Designing a nanobody against a Borreliaceae plasmid partition protein

The target was a plasmid partition protein from Borreliaceae, or possibly one domain of it: MRMIEGYSFYKVSEAQEILKNKFDYKITKSHLRYKLEVFECYIRIGNIMMIPEDFLKYLTLSLVLFKKNEKYKIEIKKEIKEKMPKFRELIKKG

The starting nanobody, numbered sequentially along its chain, was: DVQLVESGGGLVQPGGSLRLSCAASESISRFPTMAWYRQGPGEQRELVAVIVGDDFALYADSVKGRFTISRDNAKNMVYLLMSNLRPEDTAVYYCNRFPSDPWGQGTQVTVSS

Predicted starting complex, target first:
Amino acid sequence: MRMIEGYSFYKVSEAQEILKNKFDYKITKSHLRYKLEVFECYIRIGNIMMIPEDFLKYLTLSLVLFKKNEKYKIEIKKEIKEKMPKFRELIKKG
Amino acid sequence: DVQLVESGGGLVQPGGSLRLSCAASESISRFPTMAWYRQGPGEQRELVAVIVGDDFALYADSVKGRFTISRDNAKNMVYLLMSNLRPEDTAVYYCNRFPSDPWGQGTQVTVSS
């Protein structure tokens, strides 16, 4: 875990554990990496994917996405895209 | 062991409005995602609305533009504001923390012409 100005950032293995323990969402690391690419909810630092804690809740929505759920994926990706610049700036400072 | 109690249902005419409430026994600030479901007579339970964090919501197509989900973490409440109600909205409405169960007793909404 990395903390910058009160915001937490996780590696994939840490995010997997939090999703299991706090969100009741069991997912393999490979499937989690796939979801991170689909929703673009990570920042790459060198070879490491760093996931802002605030985005973990959006990954749980994939459990209950409605039939023909492409439009919901678009809405979630839009929300992440609007919020991501703050976290990219935090990472640059830290 | 959160307990969720739904209320605010009733009989309304088409075009009417209701606000459903969901009272939680514990602080809902610990639950990043809350949802409303409904089950009509002889139907499967369906997701109606989801709120993620304080301000991001998703809706089923059948209710989009008519229903608004919200939450008040200080009061441990989740709300569903339903407007322009149609007979097809007749159902028992359930709130739940997402993605887990158990279910409460629900609150009946009946829209009768």
């Amino acid at each position: 875990m990395r903390m910058i100005e009160g915001y937490s950032f996780y590696k994939v293995s840490e995010a997997q554990e939090i999703l299991k323990n706090k969100f009741d969402y069991k997912i393999t690391k490979s499937h989690l990496r796939y979801k991170l690419e689909v929703f673009e909810c990570y920042i790459r630092i060198g070879n490491i994917m760093m996931i802002p804690e605030d985005f973990l809740k959006y990954l749980t929505l994939s459990l209950v996405l409605f039939k023909k759920n492409e439009k919901y994926k678009i809405e979630i990706k839009k929300e992440i895209k609007e919020k991501m610049p703050k976290f990219r700036e935090l990472i640059k400072k830290g | 062991d959160v307990q969720l109690v739904e209320s605010g249902g009733g009989l309304v005419q088409p075009g009417g409005s209701l606000r459903l409430s969901c009272a939680a026994s514990e602080s809902i600030s610990r639950f990043p995602t809350m949802a409303w479901y409904r089950q009509g007579p002889g139907e499967q339970r369906e997701l109606v609305a989801v709120i993620v964090g304080d301000d991001f919501a998703l809706y089923a197509d059948s209710v989009k533009g008519r229903f608004t989900i919200s939450r008040d973490n200080a009061k441990n409440m989740v709300y569903l504001l339903m407007s322009n109600l149609r007979p097809e909205d007749t159902a028992v409405y359930y709130c739940n923390r997402f993605p887990s169960d158990p279910w409460g007793q629900g609150t009946q909404v009946t829209v009768s012409s």

All structures and binding effects described here came from computation, not experiment.

The first candidate changed V to L at position 52 in CDR2 and P to R at position 99 in CDR3, and it was a much poorer predicted binder than the starting design. V52 had rested against target K57, Y58 and L61, and P99 against target L63. The candidate could not be placed reliably, so the contacts did not reveal which mutation was responsible.

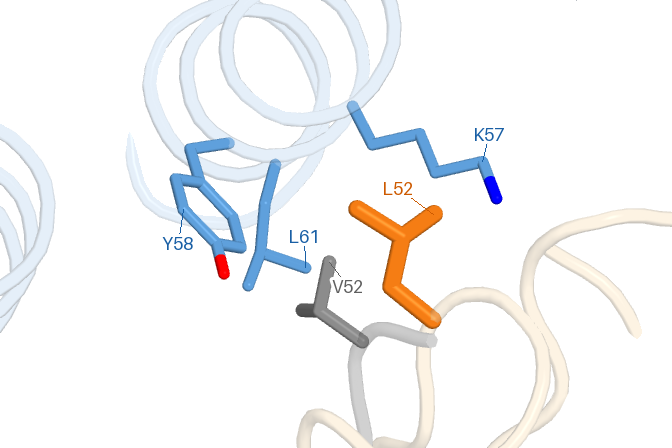
V to L at position 52, with the old side chain gray, the new one orange, and target K57, Y58 and L61 blue. Here and below, any dashes link polar atoms that lie close in one sampled model; some don't hold up in repeat predictions, and the text doesn't count them.

With G to K at position 53 and F to I at position 56, both in CDR2, computed binding went down sharply. G53 had grazed target K57, while F56 had covered target Y58, E75, I76 and E79. No dependable pose emerged, but lysine may have been repelled by K57, and isoleucine may have covered less surface than the ring.

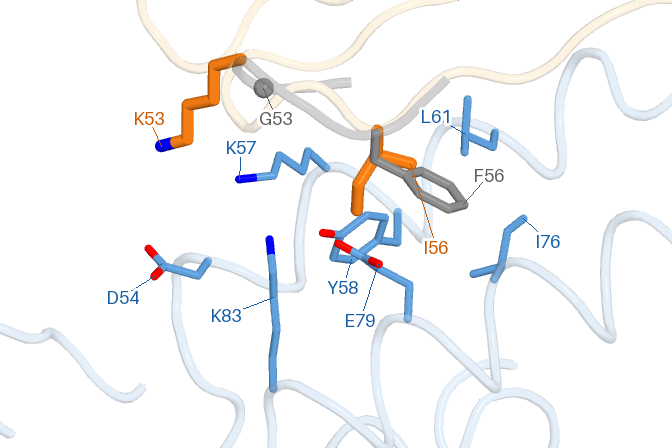
G to K at position 53 and F to I at position 56, overlaid on the earlier pose near target K57, Y58, I76 and E79.

The modelled interaction got weaker with P to V at position 99 and S to P at position 100. P99 had touched target L63, whereas S100 had no lasting partner. Moving the proline could have reshaped CDR3, although the new binding arrangement was uncertain.

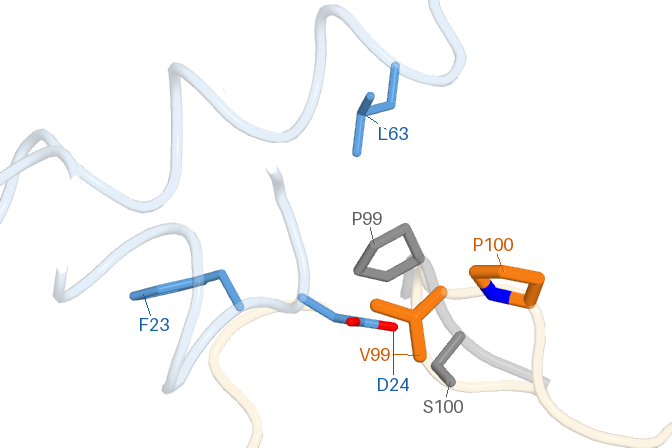
P to V at position 99 and S to P at position 100, overlaid on the earlier pose near target F23, D24 and L63.

Changing F to P at position 56 and L to R at position 58 gave a far poorer predicted binder, with no convincing pose. L58 had lain against target Y72, E75 and I76, sharing that helix with binder F56. Removing the ring and introducing a charge probably disrupted this shared nonpolar packing.

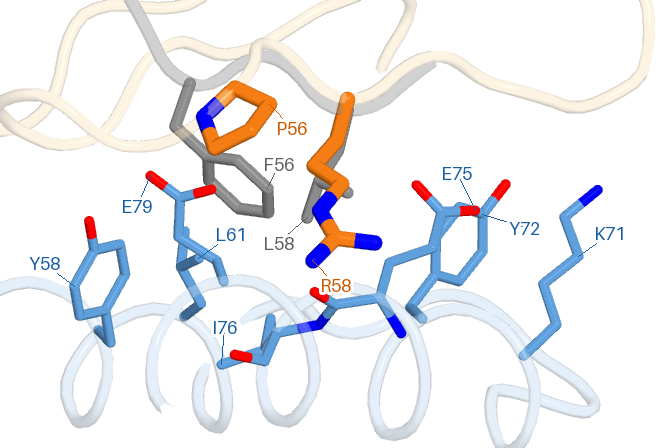
F to P at position 56 and L to R at position 58, overlaid on the earlier pose near target Y58, Y72 and I76.

The next candidate combined T to V at position 33, V to L at position 52 and F to R at position 98. Computed binding went up greatly, and it replaced the starting design as the baseline. In CDR1, T33 had only brushed target K57, T60 and L61, whereas the similarly sized but nonpolar valine packed against T60, L63 and V64. L52 kept target Y58 and reached I76 in place of K57 and L61. F98 had touched target L61 and V64, while arginine lay against L63 and formed a salt bridge with target D24.

Elsewhere, binder A35 gained target V64, and framework R45 and W103 gained target F66, although binder P32 and P99 lost their packing on K57 and L63, respectively. The added charge pair and nonpolar packing plausibly both helped, but no single mutation could be credited.

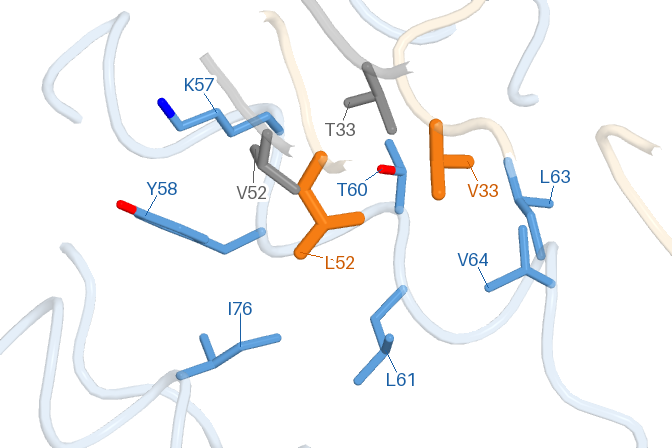
T to V at position 33 and V to L at position 52, among target Y58, T60, L63, V64 and I76.

R to M at position 30, V to P at position 50 and L to R at position 58 made the modelled interaction much weaker. R30 had only skimmed target K22 and F23, but V50 had packed on V64, and L58 on Y72, E75 and I76. No reliable pose remained. Proline may have disturbed the binder's strand, and arginine again replaced a well-packed leucine.

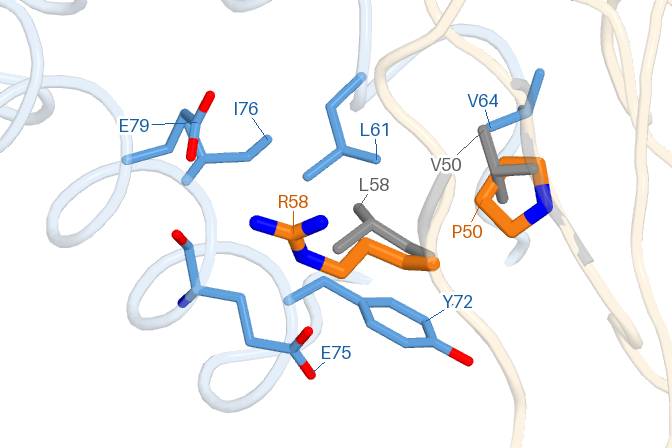
V to P at position 50 and L to R at position 58, overlaid on the earlier pose near target V64, Y72 and I76.

A candidate with V to I at position 33 and L to N at position 52 was a much poorer predicted binder. I33 kept target T60 and V64 but exchanged L63 for L61. Asparagine gave up leucine's packing on target Y58 and I76 and scarcely reached K57. Although binder V50 and F56 gained target L61, the loss suggested that position 52 needed a nonpolar side chain.

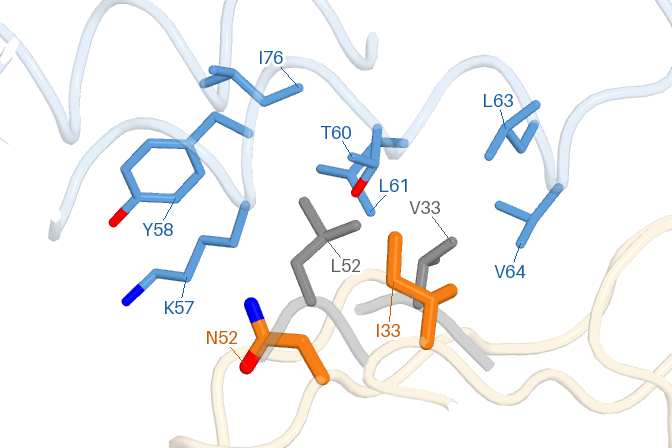
V to I at position 33 and L to N at position 52, among target Y58, T60, L61, V64 and I76.

Computed binding fell steeply after A to S at position 35 and G to A at position 53. Serine hardly touched target V64, where alanine had packed, perhaps because a hydroxyl suited that nonpolar surface poorly. A53 had no steady partner. Binder R45 also lost target F66, and a new salt bridge from binder D54 to target K57 did not make up the difference.

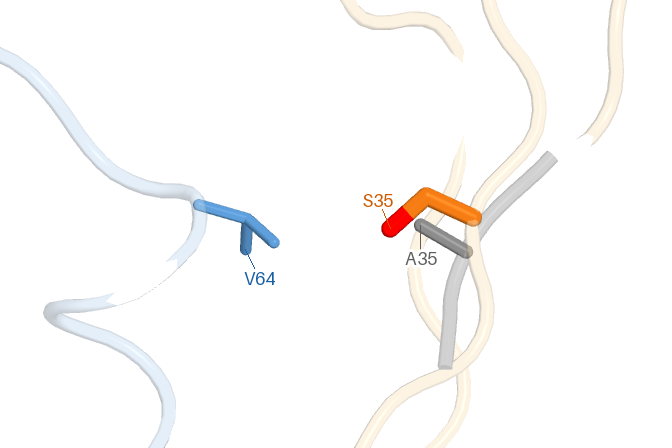
A to S at position 35, beside target V64.

P to D at position 32 with G to Y at position 53 produced a poorer predicted binder. P32 had packed on target F23 and T60, but aspartate only grazed F23, and Y53 found no stable contact. The binder shifted, gaining a salt bridge from its R30 to target D54. However, binder A35 lost target V64, and Y37 lost both its hydrogen bond to the V64 backbone and its packing on F66, which may have outweighed the gains.

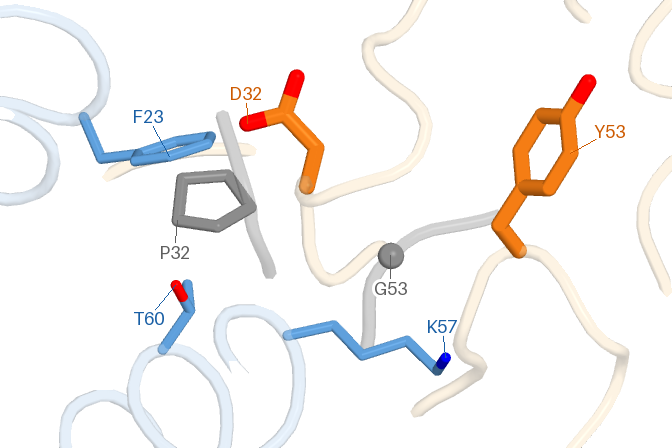
P to D at position 32 and G to Y at position 53, near target F23, K57 and T60.

After P to N at position 32, F to Y at position 56 and L to I at position 58, computed binding went down. N32 kept target F23, lost T60 and hydrogen-bonded to the K22 backbone. Y56 added target K57 and I76, while I58 traded E75 for L61. Binder A60 lost its backbone hydrogen bond to target Y72. These mixed changes did not clearly explain the decline.

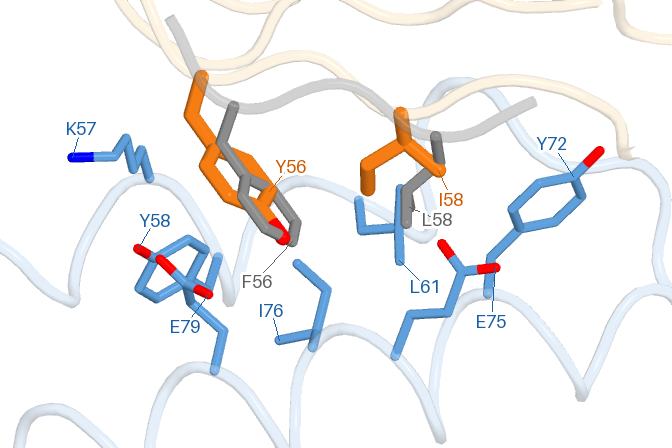
F to Y at position 56 and L to I at position 58, against target Y58, L61, Y72, I76 and E79.

The modelled interaction weakened with P to K at position 32, V to L at position 33 and L to F at position 58. Lysine made only glancing contact with target K22, F23 and D24, while L33 retained valine's partners. F58 gained target L61 and E79 but left Y72. Binder E46 replaced D61 as the salt-bridge partner of target K71, and binder L47 replaced A60 in hydrogen bonding to Y72. The larger ring may have forced this rearrangement.

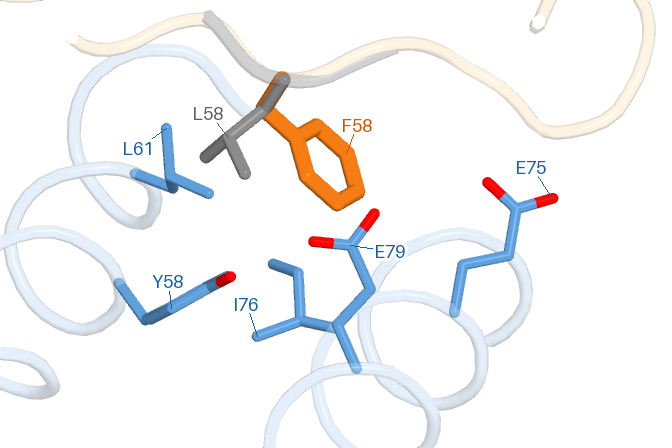
L to F at position 58, with the old binder overlaid on the new pose near target L61, E75, I76 and E79.

Pairing V to N at position 33 with R to F at position 98 sent computed binding far down. N33 hydrogen-bonded to target T60 but lacked valine's packing, and F98 touched L61 in place of the D24 salt bridge and L63 contact. The binder moved, and its A35 and Y37 lost contacts around target V64 and F66. This supported the value of V33 and R98 without separating them.

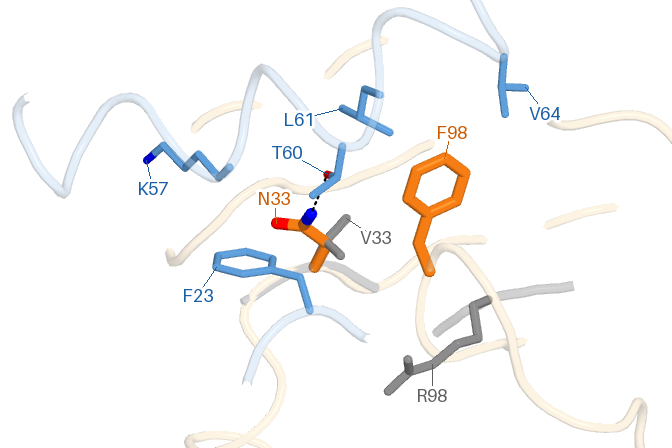
V to N at position 33 and R to F at position 98, with the old binder overlaid on the new pose near target T60, L61 and V64.

G to T at position 53 and P to A at position 99 left computed binding essentially unchanged, and neither was kept. T53 only brushed target F23 and K57. A99 retained proline's packing on target V64 and F66 and added a backbone hydrogen bond with L63, plausibly through the amide hydrogen that proline lacks. The extra bond brought no evident net gain.

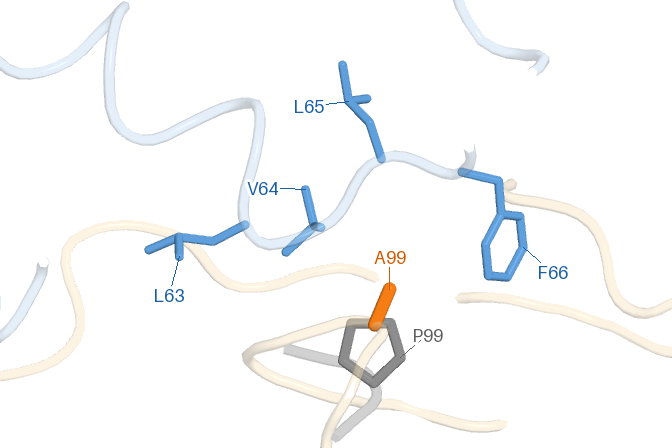
P to A at position 99, beside target L63, V64, L65 and F66.

With D to E at position 54 and P to H at position 99, the candidate was a better predicted binder and became the baseline. Neither acidic residue steadily touched the target. H99 made the same contacts as alanine had, but also packed on target L65 and hydrogen-bonded to its backbone. Binder P32 gained target K57, and L52 gained L61. Histidine's reach was the likelier explanation, though an indirect effect of E54 remained possible.

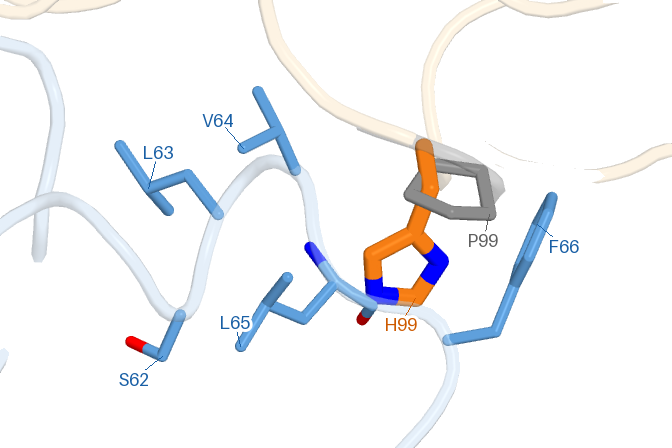
P to H at position 99, beside target L63, V64, L65 and F66.

R to F at position 30 and L to I at position 52 made the modelled interaction stronger, and both entered the baseline. Like arginine, F30 only skimmed target K22 and F23. I52 kept target K57, Y58 and I76 but lost L61, while binder F56 gained E75. Isoleucine's branching may have fitted better, but the contacts offered no clear explanation.

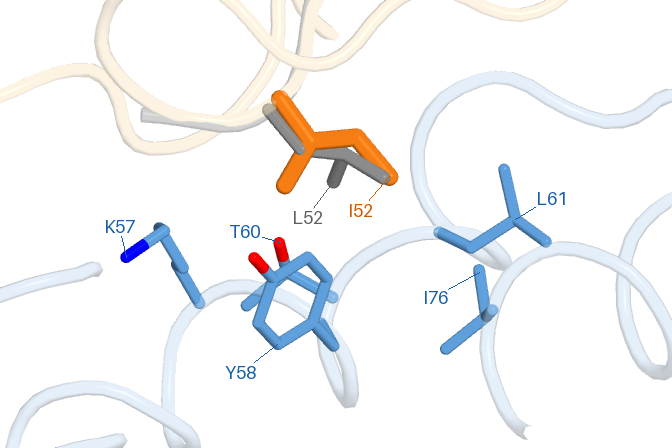
L to I at position 52, among target K57, Y58, L61 and I76.

Computed binding dropped sharply with L to N at position 58 and Y to R at position 59. L58 had packed on target Y72, E75 and I76, and Y59 had made a backbone hydrogen bond to Y72. The new pose was uncertain. Since arginine could in principle keep a backbone bond, losing leucine's nonpolar surface seemed the more direct cause.

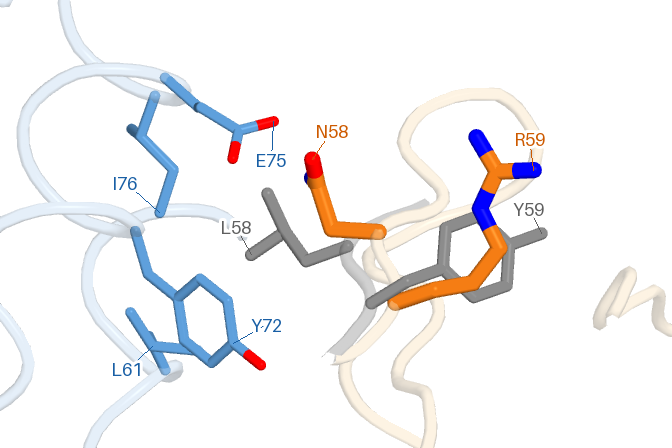
L to N at position 58 and Y to R at position 59, overlaid on the earlier pose near target Y72, E75 and I76.

In CDR1, F to L at position 30 and P to L at position 32 yielded a much poorer predicted binder that could not be confidently placed. F30 had been peripheral, whereas P32 had nestled against target F23, K57 and T60. Proline's compact ring may have supplied both a close fit and a restrained loop.

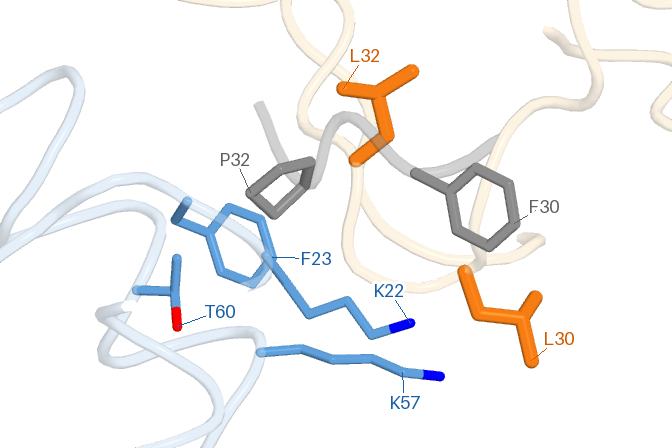
F to L at position 30 and P to L at position 32, near target K22, F23, K57 and T60.

The modelled interaction got far weaker after P to Y at position 32 and H to Q at position 99. Y32 kept target F23 and K57 but lost T60. Q99 preserved the backbone bond with target L63 and the F66 contact, but lost V64 and both interactions with L65. Binder V33, F56 and Y59 also lost contacts, suggesting a loosening across the interface.

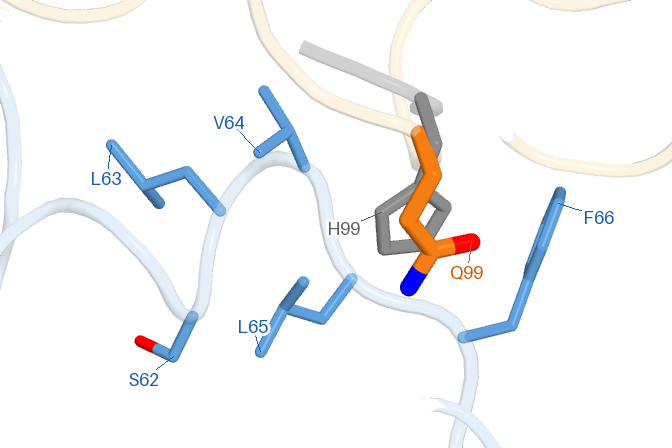
H to Q at position 99, beside target L63, V64, L65 and F66.

A candidate carrying F to W at position 56, L to Y at position 58 and R to Y at position 98 was a far poorer predicted binder, with no trustworthy pose. Larger rings may have crowded the target helix bearing E75 and I76. Tyrosine also lacked the charge of R98, which had paired with target D24 while hydrogen-bonding to the backbone of F23 and D24.

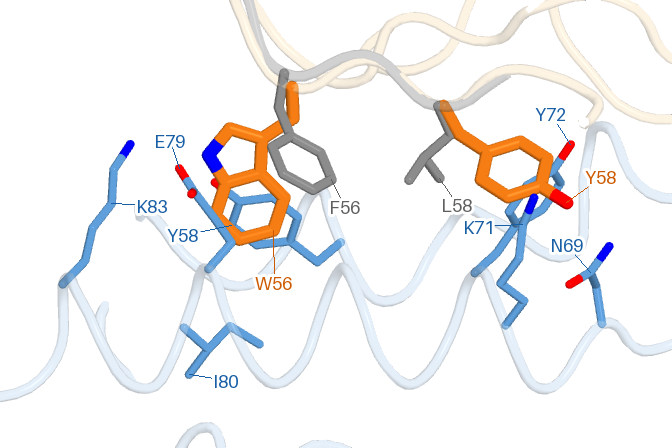
F to W at position 56 and L to Y at position 58, overlaid on the earlier pose near target Y58, Y72 and E79.

The best design overall carried F30, V33, I52, E54, R98 and H99, and was a far better predicted binder than the start: DVQLVESGGGLVQPGGSLRLSCAASESISFFPVMAWYRQGPGEQRELVAVIIGEDFALYADSVKGRFTISRDNAKNMVYLLMSNLRPEDTAVYYCNRRHSDPWGQGTQVTVSS

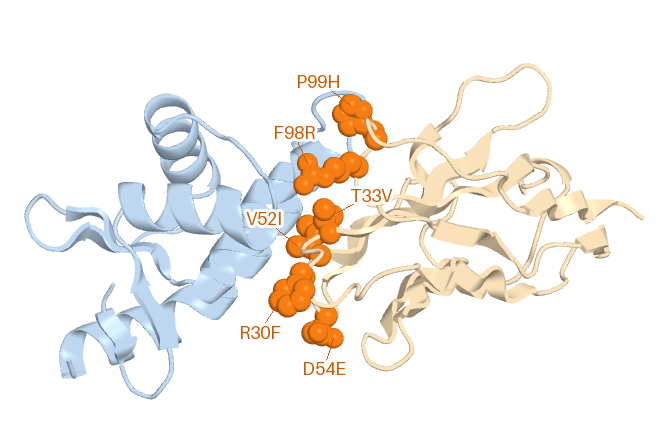
The final complex, with the target pale blue, the binder pale orange and the side chains that differ from the start as orange spheres.

The predictions favored a nonpolar center with well-placed polar contacts around it. Binder P32 and V33 supplied compact packing across target F23, T60, L63 and V64, supported by A35 and V50 at V64. An aliphatic residue at binder position 52, phenylalanine at 56 and leucine at 58 covered target Y58, Y72 and I76. In CDR3, the favored residues were arginine at 98, to pair with target D24, and histidine at 99, to engage the stretch from L63 to F66. The framework also took part: Y37, R45 and W103 surrounded target F66, L47 and A60 met Y72, and D61 and K64 formed salt bridges with target K71 and E75, respectively.

The predictions disfavored candidates that replaced binder P32, put polar side chains at positions 33, 35, 52 or 58, introduced proline at 50 or 56, enlarged 56 or 58, or removed the charge at 98. Even conservative substitutions at 33 and 58 appeared in poorer predicted binders, suggesting that shape mattered alongside hydrophobicity. Because every candidate carried more than one mutation, each of these single-position preferences remained an inference.